# Shaping an antibody against a DUF861 domain-containing protein

A glutamate sits in a loop near the end of the target chain, with a lysine beside it and three antibody residues gathered around it. The target is a DUF861 domain-containing protein from Gammaproteobacteria, and the binder is an antibody Fv.

Target sequence: MGMKYFEKTQSMDIESLNMDGINVFLQDVVSSNNKSAPITCGMFRMDLGNPLDYTYSYDECKIMLEGEMTITESGVTCTLKPGDVVYFDKGTSVTFESKSSGLAFYVGQRKEGVL

Starting heavy and light chains: VH: QVQLVQSGAEVKKPGASVKLSCKASGYAGPAEYIHWVRQAPGQSLEWLGWIKLNVPDTQYSQKFQDRVTITRDTSARTSYMELSSLRSGDTAVYFCARYDYSLESDVFAYWGKGTLVTVSS VL: DIQMTQSPDSLAVSLGERATINCKSSQSLYLSFFDKNSLAWYQQKPGQPPKVLIYWASTRASGVPDRFSASGSGTDFTLTISSLQAADVAVYYCHQDYDDQPTFGQGTKVEIK

This is the structural model for those sequences.
């Protein structure tokens, strides 16, 4: 069967990435079976803490589900709210932060488990 | 550190079932697969399937899918593999294994010590 | 199902000499997105689980001595031990994870002549 169904992933427990003072949580949910053209999706939460600097080695899209998340690229800042979409090309460097808590669903062109 | 601790050896009669466990410790990244692989004496390795510990997702070997059930207990970080309708050809060491995601490749970098299942009449 | 065929089934090599193991797959293992072949080599000693030596067809895993090397692409792959040592006596397996049904070769037993 080609369809996979994951109930209530918005409320699932998401493990911490265990980064010093950076309160981020990430869980891949499912990846495509086609390893020649992988997509991987999952949930990303950022709570109040030190900002996360991240450089994408893959293309990724996010949609905000809950709360707020602030993303800065080269001095340009966007605050994402539920329903907002953001896209990152491979090679993009950004800083993530939240003044409270933000939850996003993502789809990245990467192998499952690779950041 | 990633560790995989497997249950002890089992002796079974043909027609019975066996249920083995594999407890994972240590964080290995945002994906938490447990693979099950067996090896009959003097034979090659056979992949049985995988389960994710944190999301309800499982895949089975086409060869074994009618007899193998892989389950999990997320809070115990434990996978279970049950093989039913045992026959003498199921005598093997049953391993669990995980990827090392820092390698960016689907290779079994971490293995349990294996559980010997003996099926004899 | 992708069949993996190793040759030879067993190999006896004098200490310090070269050992060569071949693996053929029934279809190409090339993944264009990664520009790499989805083939790994494992070493297994008696009573132990397998240990990864090579992944992506030619990349040596951490802690693996540089006397181990591997090459190949598509359907034909080779593992080479440039100077066999006593610690290298083991069974060697190739492994594909190209599709959602991973398979292993039948193994090659390497012994000291």
């Amino acid at each position: 069967m080609g369809m996979k169904y994951f109930e209530k992933t918005q409320s699932m427990d998401i493990e911490s990435l265990n980064m010093d003072g950076i309160n981020v949580f990430l869980q891949d949910v499912v990846s495509s079976n086609n390893k020649s053209a992988p997509i991987t999706c999952g949930m990303f939460r950022m709570d109040l803490g030190n900002p996360l600097d991240y450089t994408y080695s893959y293309d990724e899209c996010k949609i905000m589900l809950e709360g707020e998340m602030t993303i800065t690229e080269s001095g340009v800042t966007c605050t994402l709210k539920p329903g907002d979409v953001v896209y990152f090309d491979k090679g993009t460097s950004v800083t993530f932060e939240s003044k409270s808590s933000g939850l996003a669903f993502y789809v990245g062109q990467r192998k499952e488990g690779v950041l | 550190q990633v560790q995989l601790v497997q249950s002890g050896a089992e002796v079974k009669k043909p027609g019975a079932s066996v249920k083995l466990s594999c407890k994972a410790s240590g964080y290995a990244g945002p994906a938490e697969y447990i693979h099950w692989v067996r090896q009959a004496p003097g034979q090659s390795l056979e992949w049985l399937g995988w389960i994710k510990l944190n999301v309800p997702d499982t895949q089975y070997s086409q060869k074994f899918q009618d007899r193998v059930t892989i389950t999990r207990d997320t809070s115990a970080r434990t996978s279970y593999m049950e093989l039913s309708s045992l026959r003498s050809g199921d005598t093997a060491v049953y391993f669990c294994a995980r990827y090392d995601y820092s390698l960016e490749s689907d290779v079994f970098a971490y293995w349990g010590k294996g559980t010997l299942v003996t099926v004899s009449s | 199902d992708i069949q993996m065929t190793q040759s030879p089934d067993s190999l006896a090599v004098s200490l310090g000499e070269r050992a060569t193991i071949n693996c053929k797959s029934s279809q190409s293992l090339y993944l264009s997105f990664f520009d790499k072949n989805s083939l790994a080599w494992y070493q297994q000693k008696p009573g132990q689980p397998p240990k990864v030596l090579i992944y992506w067809a030619s990349t040596r895993a951490s802690g693996v001595p540089d006397r181990f090397s591997a090459s190949g692409s598509g359907t034909d792959f080779t593992l080479t031990i440039s100077s066999l040592q006593a610690a290298d006596v083991a069974v060697y397996y190739c492994h594909q994870d190209y599709d959602d049904q991973p398979t292993f070769g039948q193994g090659t037993k390497v012994e000291i002549k």

All structures and binding outcomes here are computed, not measured. Numbering runs sequentially along each chain and follows no antibody scheme.

At the start, the heavy chain contacts that glutamate, E112, along with the target's L26–V29 strand and its K4 and F6. The light chain lies against target K35, S36, P38, Q109 and K111. Each mutant is built on and compared with the baseline, the best design so far.

## Heavy N54L and light F33R

What heavy N54L/light F33R produces is weaker predicted binding. Heavy N54 hydrogen-bonds to target Q27, whereas leucine can only rest against Q27 and E15. In CDR-L1, arginine keeps the phenylalanine's contacts with target S36, P38 and Q109 and adds a hydrogen bond to Q109. The cost could come from the missing heavy-chain bond, the missing aromatic ring, or both.

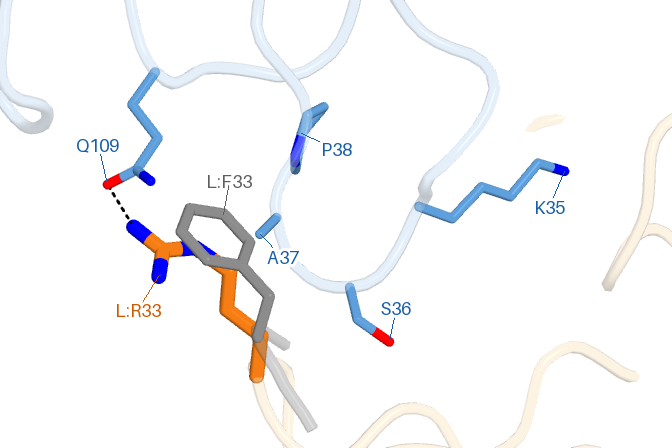
Light F33R beside target S36, P38 and Q109, with the old side chain gray, the new one orange and target residues blue. Here and below, any dashes link polar atoms that lie close in one sampled model; only those that persist from model to model count as bonds in the text.

## Heavy Y101F

According to the structural model, heavy Y101F leaves binding essentially unaffected. This CDR-H3 tyrosine lies against target G113, and phenylalanine keeps that contact while also reaching E112. The hydroxyl appears dispensable in this setting. The baseline keeps tyrosine.

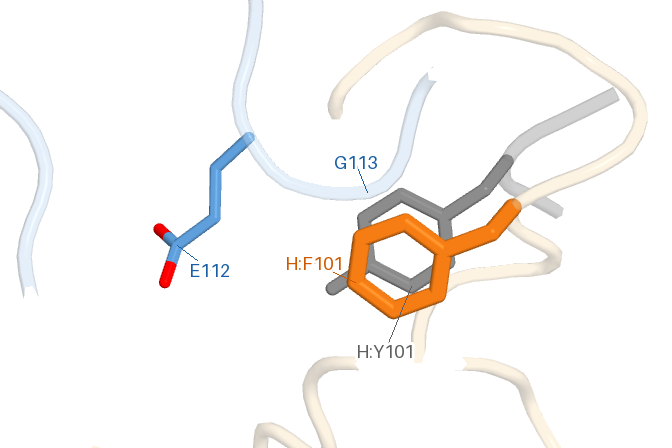
Heavy Y101F with target E112 and G113.

## Heavy Y33R

Adding heavy Y33R should make binding tighter, by the prediction. The CDR-H1 tyrosine touches target E112 and hydrogen-bonds to it. Arginine stays in contact and forms a salt bridge, and light W56 also settles against target K111. The gain belongs to this single substitution, probably because a positive group complements the carboxylate better than a neutral hydroxyl does. Y33R enters the baseline.

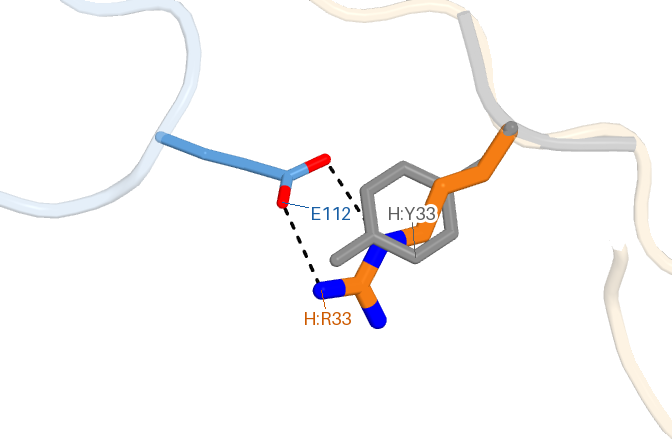
Heavy Y33R with target E112.

## Heavy Y27T/Y101R

Relative to the baseline, heavy Y27T/Y101R seems to leave predicted complex formation about the same. Heavy Y27 only grazes target E15–N18, and threonine makes no lasting contact. Heavy Y101, now hydrogen-bonded to target E112, gives way to an arginine that bonds to the E112 backbone and lies along G113 and V114 without forming a salt bridge.

Nearby, heavy E104 and D106 gain contacts with target K111, while light W56 loses its own and heavy R77 loses a salt bridge to target E15. These shifts may cancel. Neither substitution is kept.

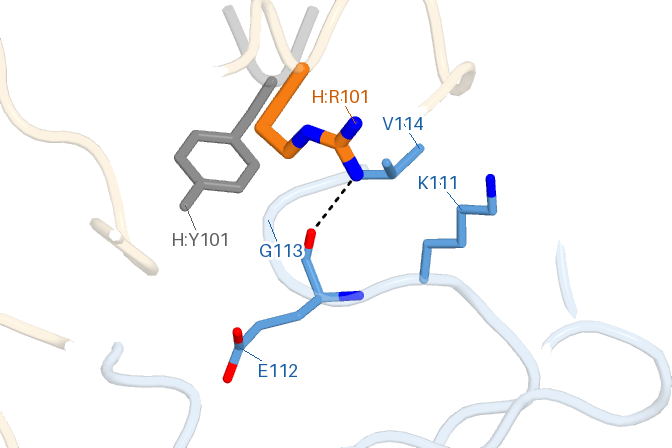
Heavy Y101R with target K111, E112, G113 and V114.

## Heavy N54R and light N37H

The heavy N54R/light N37H mutant is predicted to enhance affinity. In CDR-H2, arginine preserves the asparagine's hydrogen bond to target Q27 and extends to a salt bridge with E15. The earlier leucine touched both residues but could bond to neither. Light position 37 has no stable target contact in either form, so the arginine is the likelier cause, although it is not tested alone. Both substitutions join the baseline.

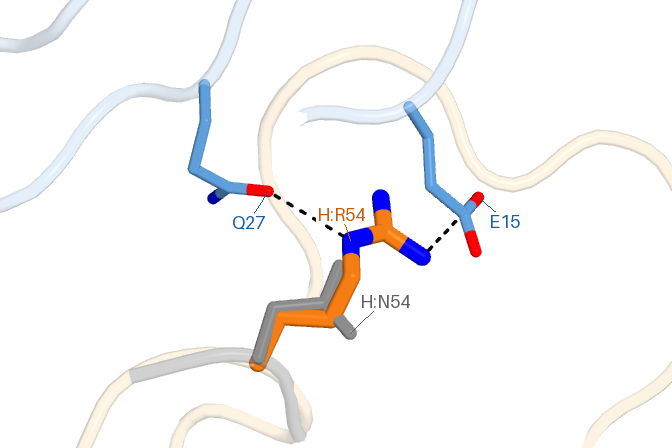
Heavy N54R with target E15 and Q27.

## Light F33Y/W56R

If light F33Y/W56R is introduced, binding is expected to weaken sharply. Tyrosine hydrogen-bonds to target Q109 and touches A37, but gives up the phenylalanine's contact with P38. In CDR-L2, tryptophan's faint contact with target K111 disappears with arginine. Losing the ring against proline may matter, as may placing a positive charge near a lysine. A salt bridge gained between heavy K52 and target E112 does not compensate.

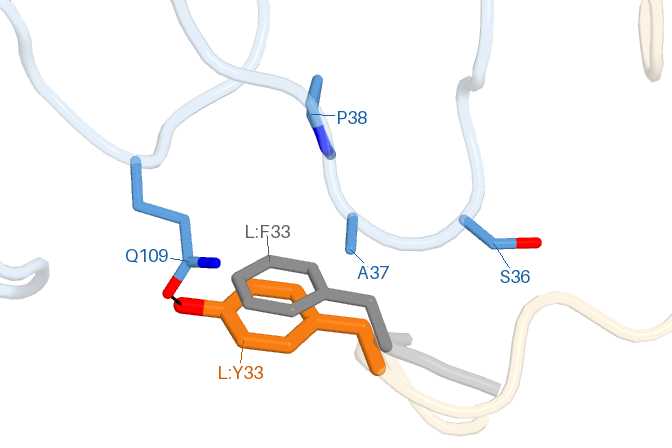
Light F33Y with target S36, A37, P38 and Q109.

## Heavy T58S and light S38E/D100T

What heavy T58S with light S38E/D100T produces is tighter modelled binding. Light S38 makes no consistent target contact, but the longer, negative glutamate forms salt bridges to both K35 and K111. In CDR-L3, aspartate only brushes target N33 and K35, while threonine sits against N33. Heavy position 58 stays off the target.

Heavy K52 also gains a salt bridge to target E112, and heavy D106 closes against K111. Pairing the two lysines with an acid is the most plausible source of the gain, though the substitutions cannot be separated. All three are carried forward.

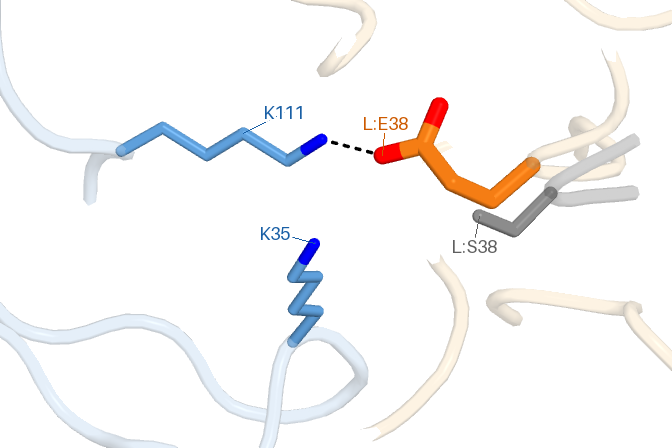
Light S38E with target K35 and K111.

## Heavy P30I

According to the model, heavy P30I makes little difference to binding. This CDR-H1 proline nestles among target L17, L26, G113 and L115, while its backbone hydrogen-bonds to Q27 and D28. Isoleucine keeps those bonds and most of the packing, exchanging L17 for D28, and heavy E104 loses touch with target V114. Either nonpolar side chain seems to fit. Proline stays.

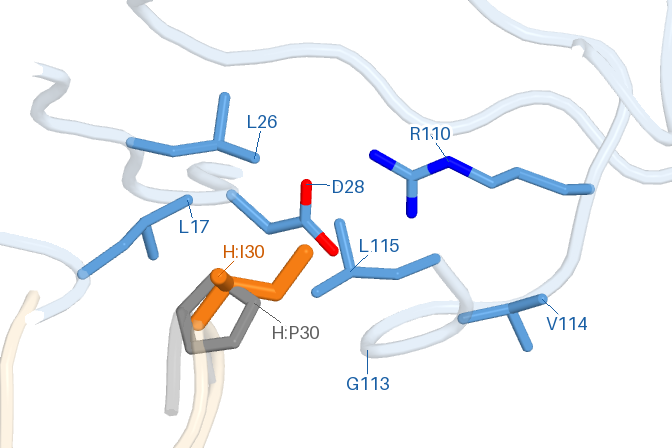
Heavy P30I among target L17, L26, D28, G113 and L115.

## Heavy E104D and light Y30N/F33T

Adding heavy E104D and light Y30N/F33T should make predicted binding much weaker. Heavy E104 has a backbone hydrogen bond with target K111 and lies against V114, but the shorter aspartate hardly reaches either. Light position 30 loses a marginal contact with target S36. Threonine at light 33 hydrogen-bonds to the S36 backbone but abandons P38 and Q109.

Neighboring contacts with target K35 and K111 also lapse. Three smaller side chains together probably leave this side of the interface underfilled.

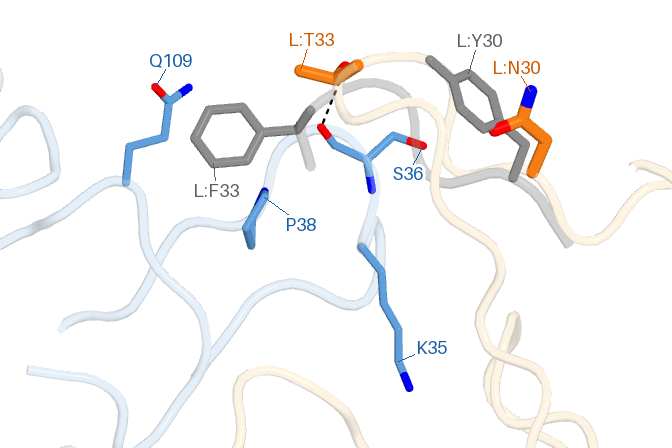
Light F33T/Y30N with target K35, S36, P38 and Q109.

## Heavy Y99G/Y101H

Relative to the baseline, heavy Y99G/Y101H seems to disfavor complex formation in the model. Histidine leaves the tyrosine's place against target E112 and G113 for packing and a backbone hydrogen bond with L115. Heavy Y27 and P30 gain contacts, but salt bridges from heavy R54 to target E15 and from light E38 to target K35 break. Heavy position 99 has no persistent target contact, so glycine may act indirectly by removing support for CDR-H3.

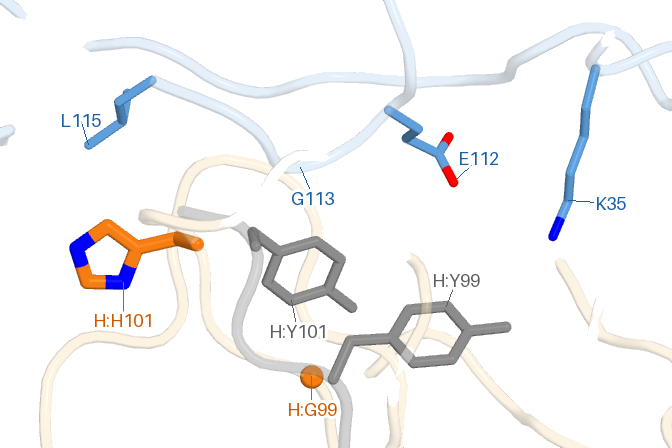
Heavy Y101H/Y99G with target K35, E112, G113 and L115.

## Heavy D57K and light L31A

The heavy D57K/light L31A mutant is predicted to reduce affinity greatly. Heavy D57, in CDR-H2, forms a salt bridge with target K4. Lysine still lies against K4 and F6, but now puts two positive charges together. Alanine at light 31 keeps the leucine's contact with target K35, with less surface to offer. Among other shifts, heavy R54 loses its hydrogen bond to target Q27. Repulsion is the clearest suspect, though the alanine may contribute.

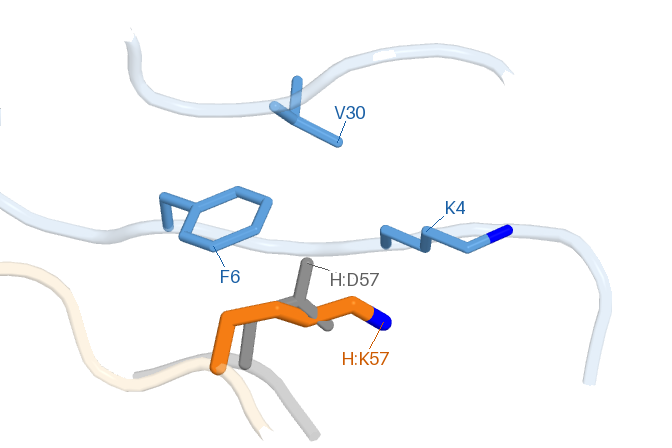
Heavy D57K with target K4, F6 and V30.

## Heavy K52E/D57E and light F34Y

If heavy K52E/D57E and light F34Y are introduced, computed binding stays about the same. Heavy position 52 loses its salt bridge to target E112 and its hydrogen bond to the V29 backbone. Heavy E57 leaves target K4 and lies against F6 and V30. Light Y34 keeps the phenylalanine's contacts with target P38 and K111.

The contacts do not explain why these losses cost so little. The result suggests that at heavy 57, avoiding repulsion matters more than keeping the salt bridge. The baseline is unchanged.

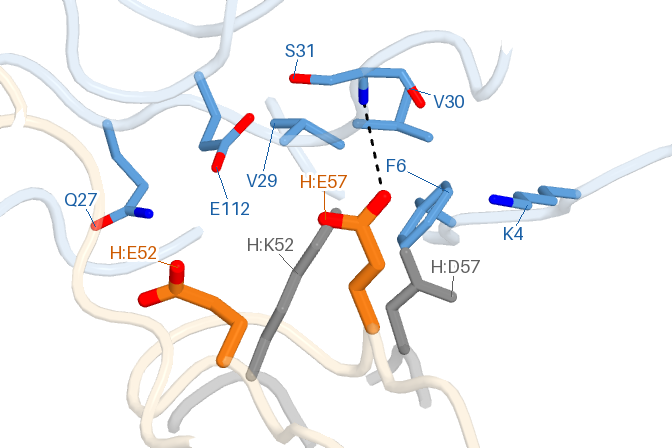
Heavy D57E/K52E with target K4, F6, V29, V30 and E112.

## Heavy P56L

What heavy P56L produces is essentially unaltered predicted binding. The CDR-H2 proline rests on target F6, and leucine only skims it. That contact appears to contribute little, and the substitution is not kept.

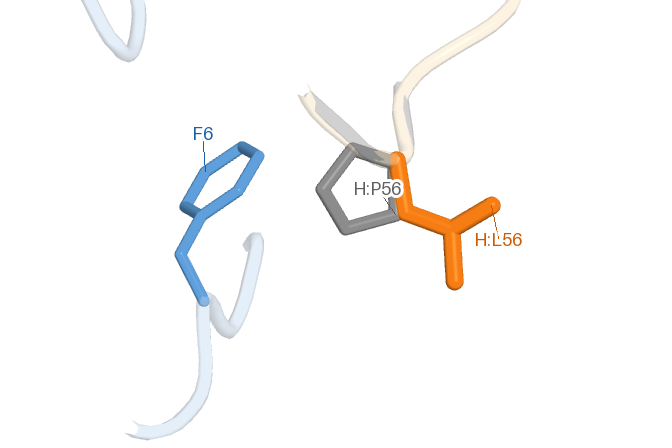
Heavy P56L with target F6.

## Heavy D106T and light F34S

According to the structural model, heavy D106T/light F34S decreases binding. Heavy D106, in CDR-H3, forms salt bridges to target K35 and K111, and neutral threonine loses both. Serine at light 34 leaves target P38 and scarcely reaches K111, while light E38 also loses its bridge to K35. Charge pairing and aromatic packing are removed together, so either could account for the decline.

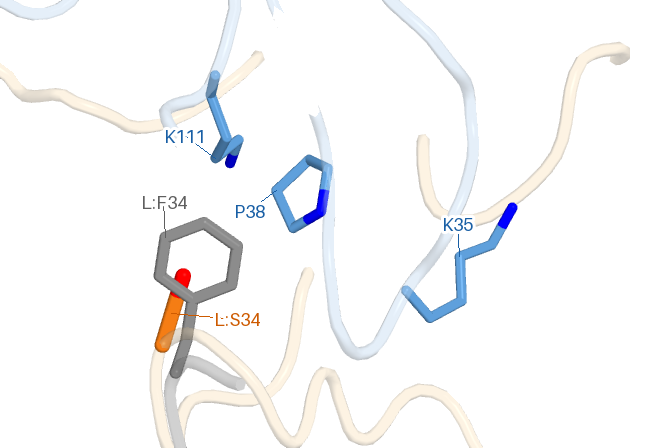
Light F34S with target K35, P38 and K111.

## Heavy Y27V and light F34I

Adding heavy Y27V/light F34I is expected to make binding far weaker. Valine drops the heavy tyrosine's faint contacts with target L17, N18 and L115. Isoleucine, like serine, fails to reproduce the light F34 contacts with target P38 and K111, and light E38 again loses K35.

Heavy Y27 was replaced earlier without a net penalty, which points toward the light substitution. Since the tyrosine mutant at light 34 held up, a flat ring may matter more there than hydrophobicity alone.

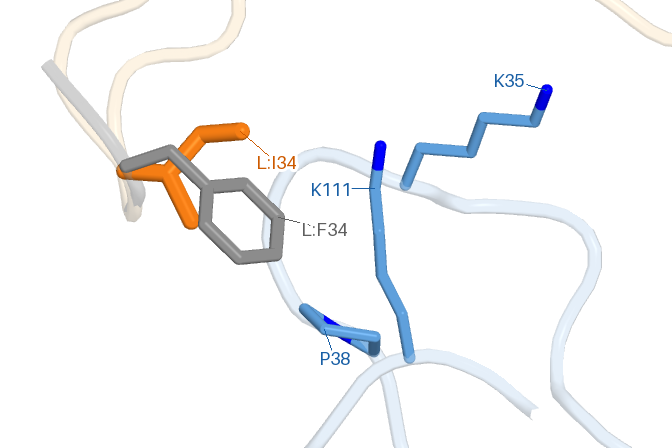
Light F34I with target K35, P38 and K111.

## Heavy A31F and light F33R

Relative to the baseline, heavy A31F/light F33R strongly disfavors complex formation in the prediction. Heavy A31 touches target E112. Phenylalanine covers both E112 and G113, while heavy Y101 loses those contacts and heavy R33 loses its packing on E112, which suggests crowding. Arginine at light 33 keeps target S36 and P38 but trades packing on Q109 for a hydrogen bond to its backbone. Both substitutions may share the blame.

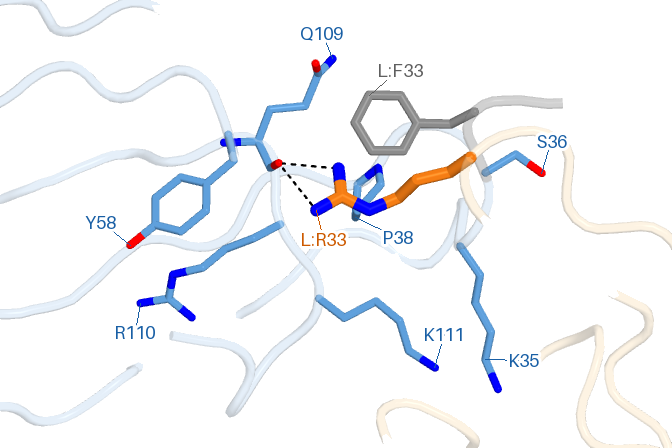
Light F33R with target S36, P38 and Q109.

## Heavy P30I/A31G

The heavy P30I/A31G mutant is predicted to be roughly affinity-neutral. Isoleucine still sits among target L26, G113 and L115, but the backbone bonds to Q27 and D28 are gone. Glycine retains little of the alanine's contact with target E112, and heavy K52 loses its salt bridge there. New hydrogen bonds, from heavy E32 to target Q27 and E112 and from heavy Y101 to E112, may compensate. The baseline stands.

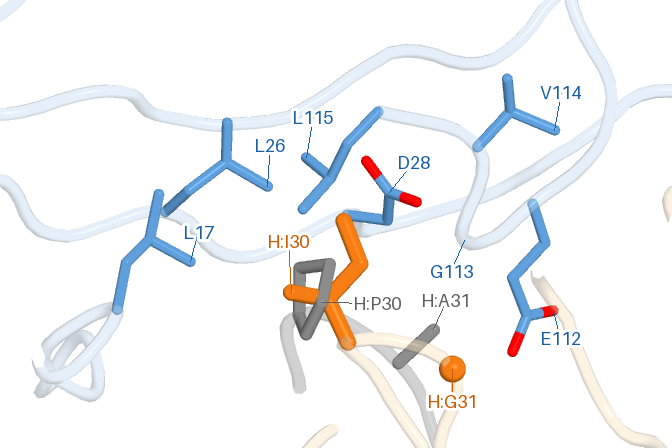
Heavy P30I/A31G with target L26, D28, E112, G113 and L115.

## The resulting design

The best design carries heavy Y33R/N54R/T58S and light N37H/S38E/D100T. It is predicted to bind far better than the starting antibody, and its interface is modelled with confidence.

Final heavy and light chains: VH: QVQLVQSGAEVKKPGASVKLSCKASGYAGPAERIHWVRQAPGQSLEWLGWIKLRVPDSQYSQKFQDRVTITRDTSARTSYMELSSLRSGDTAVYFCARYDYSLESDVFAYWGKGTLVTVSS VL: DIQMTQSPDSLAVSLGERATINCKSSQSLYLSFFDKHELAWYQQKPGQPPKVLIYWASTRASGVPDRFSASGSGTDFTLTISSLQAADVAVYYCHQDYDTQPTFGQGTKVEIK

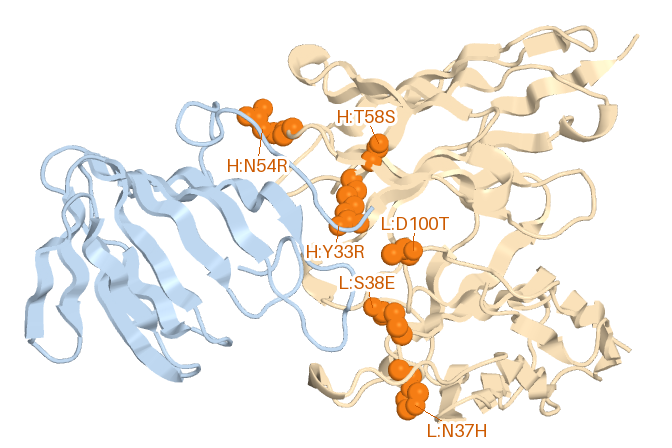
The whole final complex, with the target pale blue, the binder pale orange and side chains that differ from the start as orange spheres.

## What this target wants

The predictions favor matching charges across the site. Arginine at heavy 33, facing target E112, is the one gain isolated to a single substitution. Grouped substitutions support arginine at heavy 54, reaching target E15 and Q27, and acids at light 38 and heavy 106, pairing with target K35 and K111.

They also favor aromatic rings beside target P38: phenylalanine at light 33, and phenylalanine or tyrosine at light 34. Every mutant that replaces light F33 is predicted to bind more weakly, even with a new hydrogen bond, though each carries other substitutions. Heavy 30 accepts proline or isoleucine against target L26 and L115, and heavy 56 and 101 allow some variation.

The changes to avoid, as inferred from combined mutants, are a positive charge at heavy 57 opposite target K4, bulk at heavy 31, glycine at heavy 99 together with histidine at 101, and smaller side chains around target P38 and K111.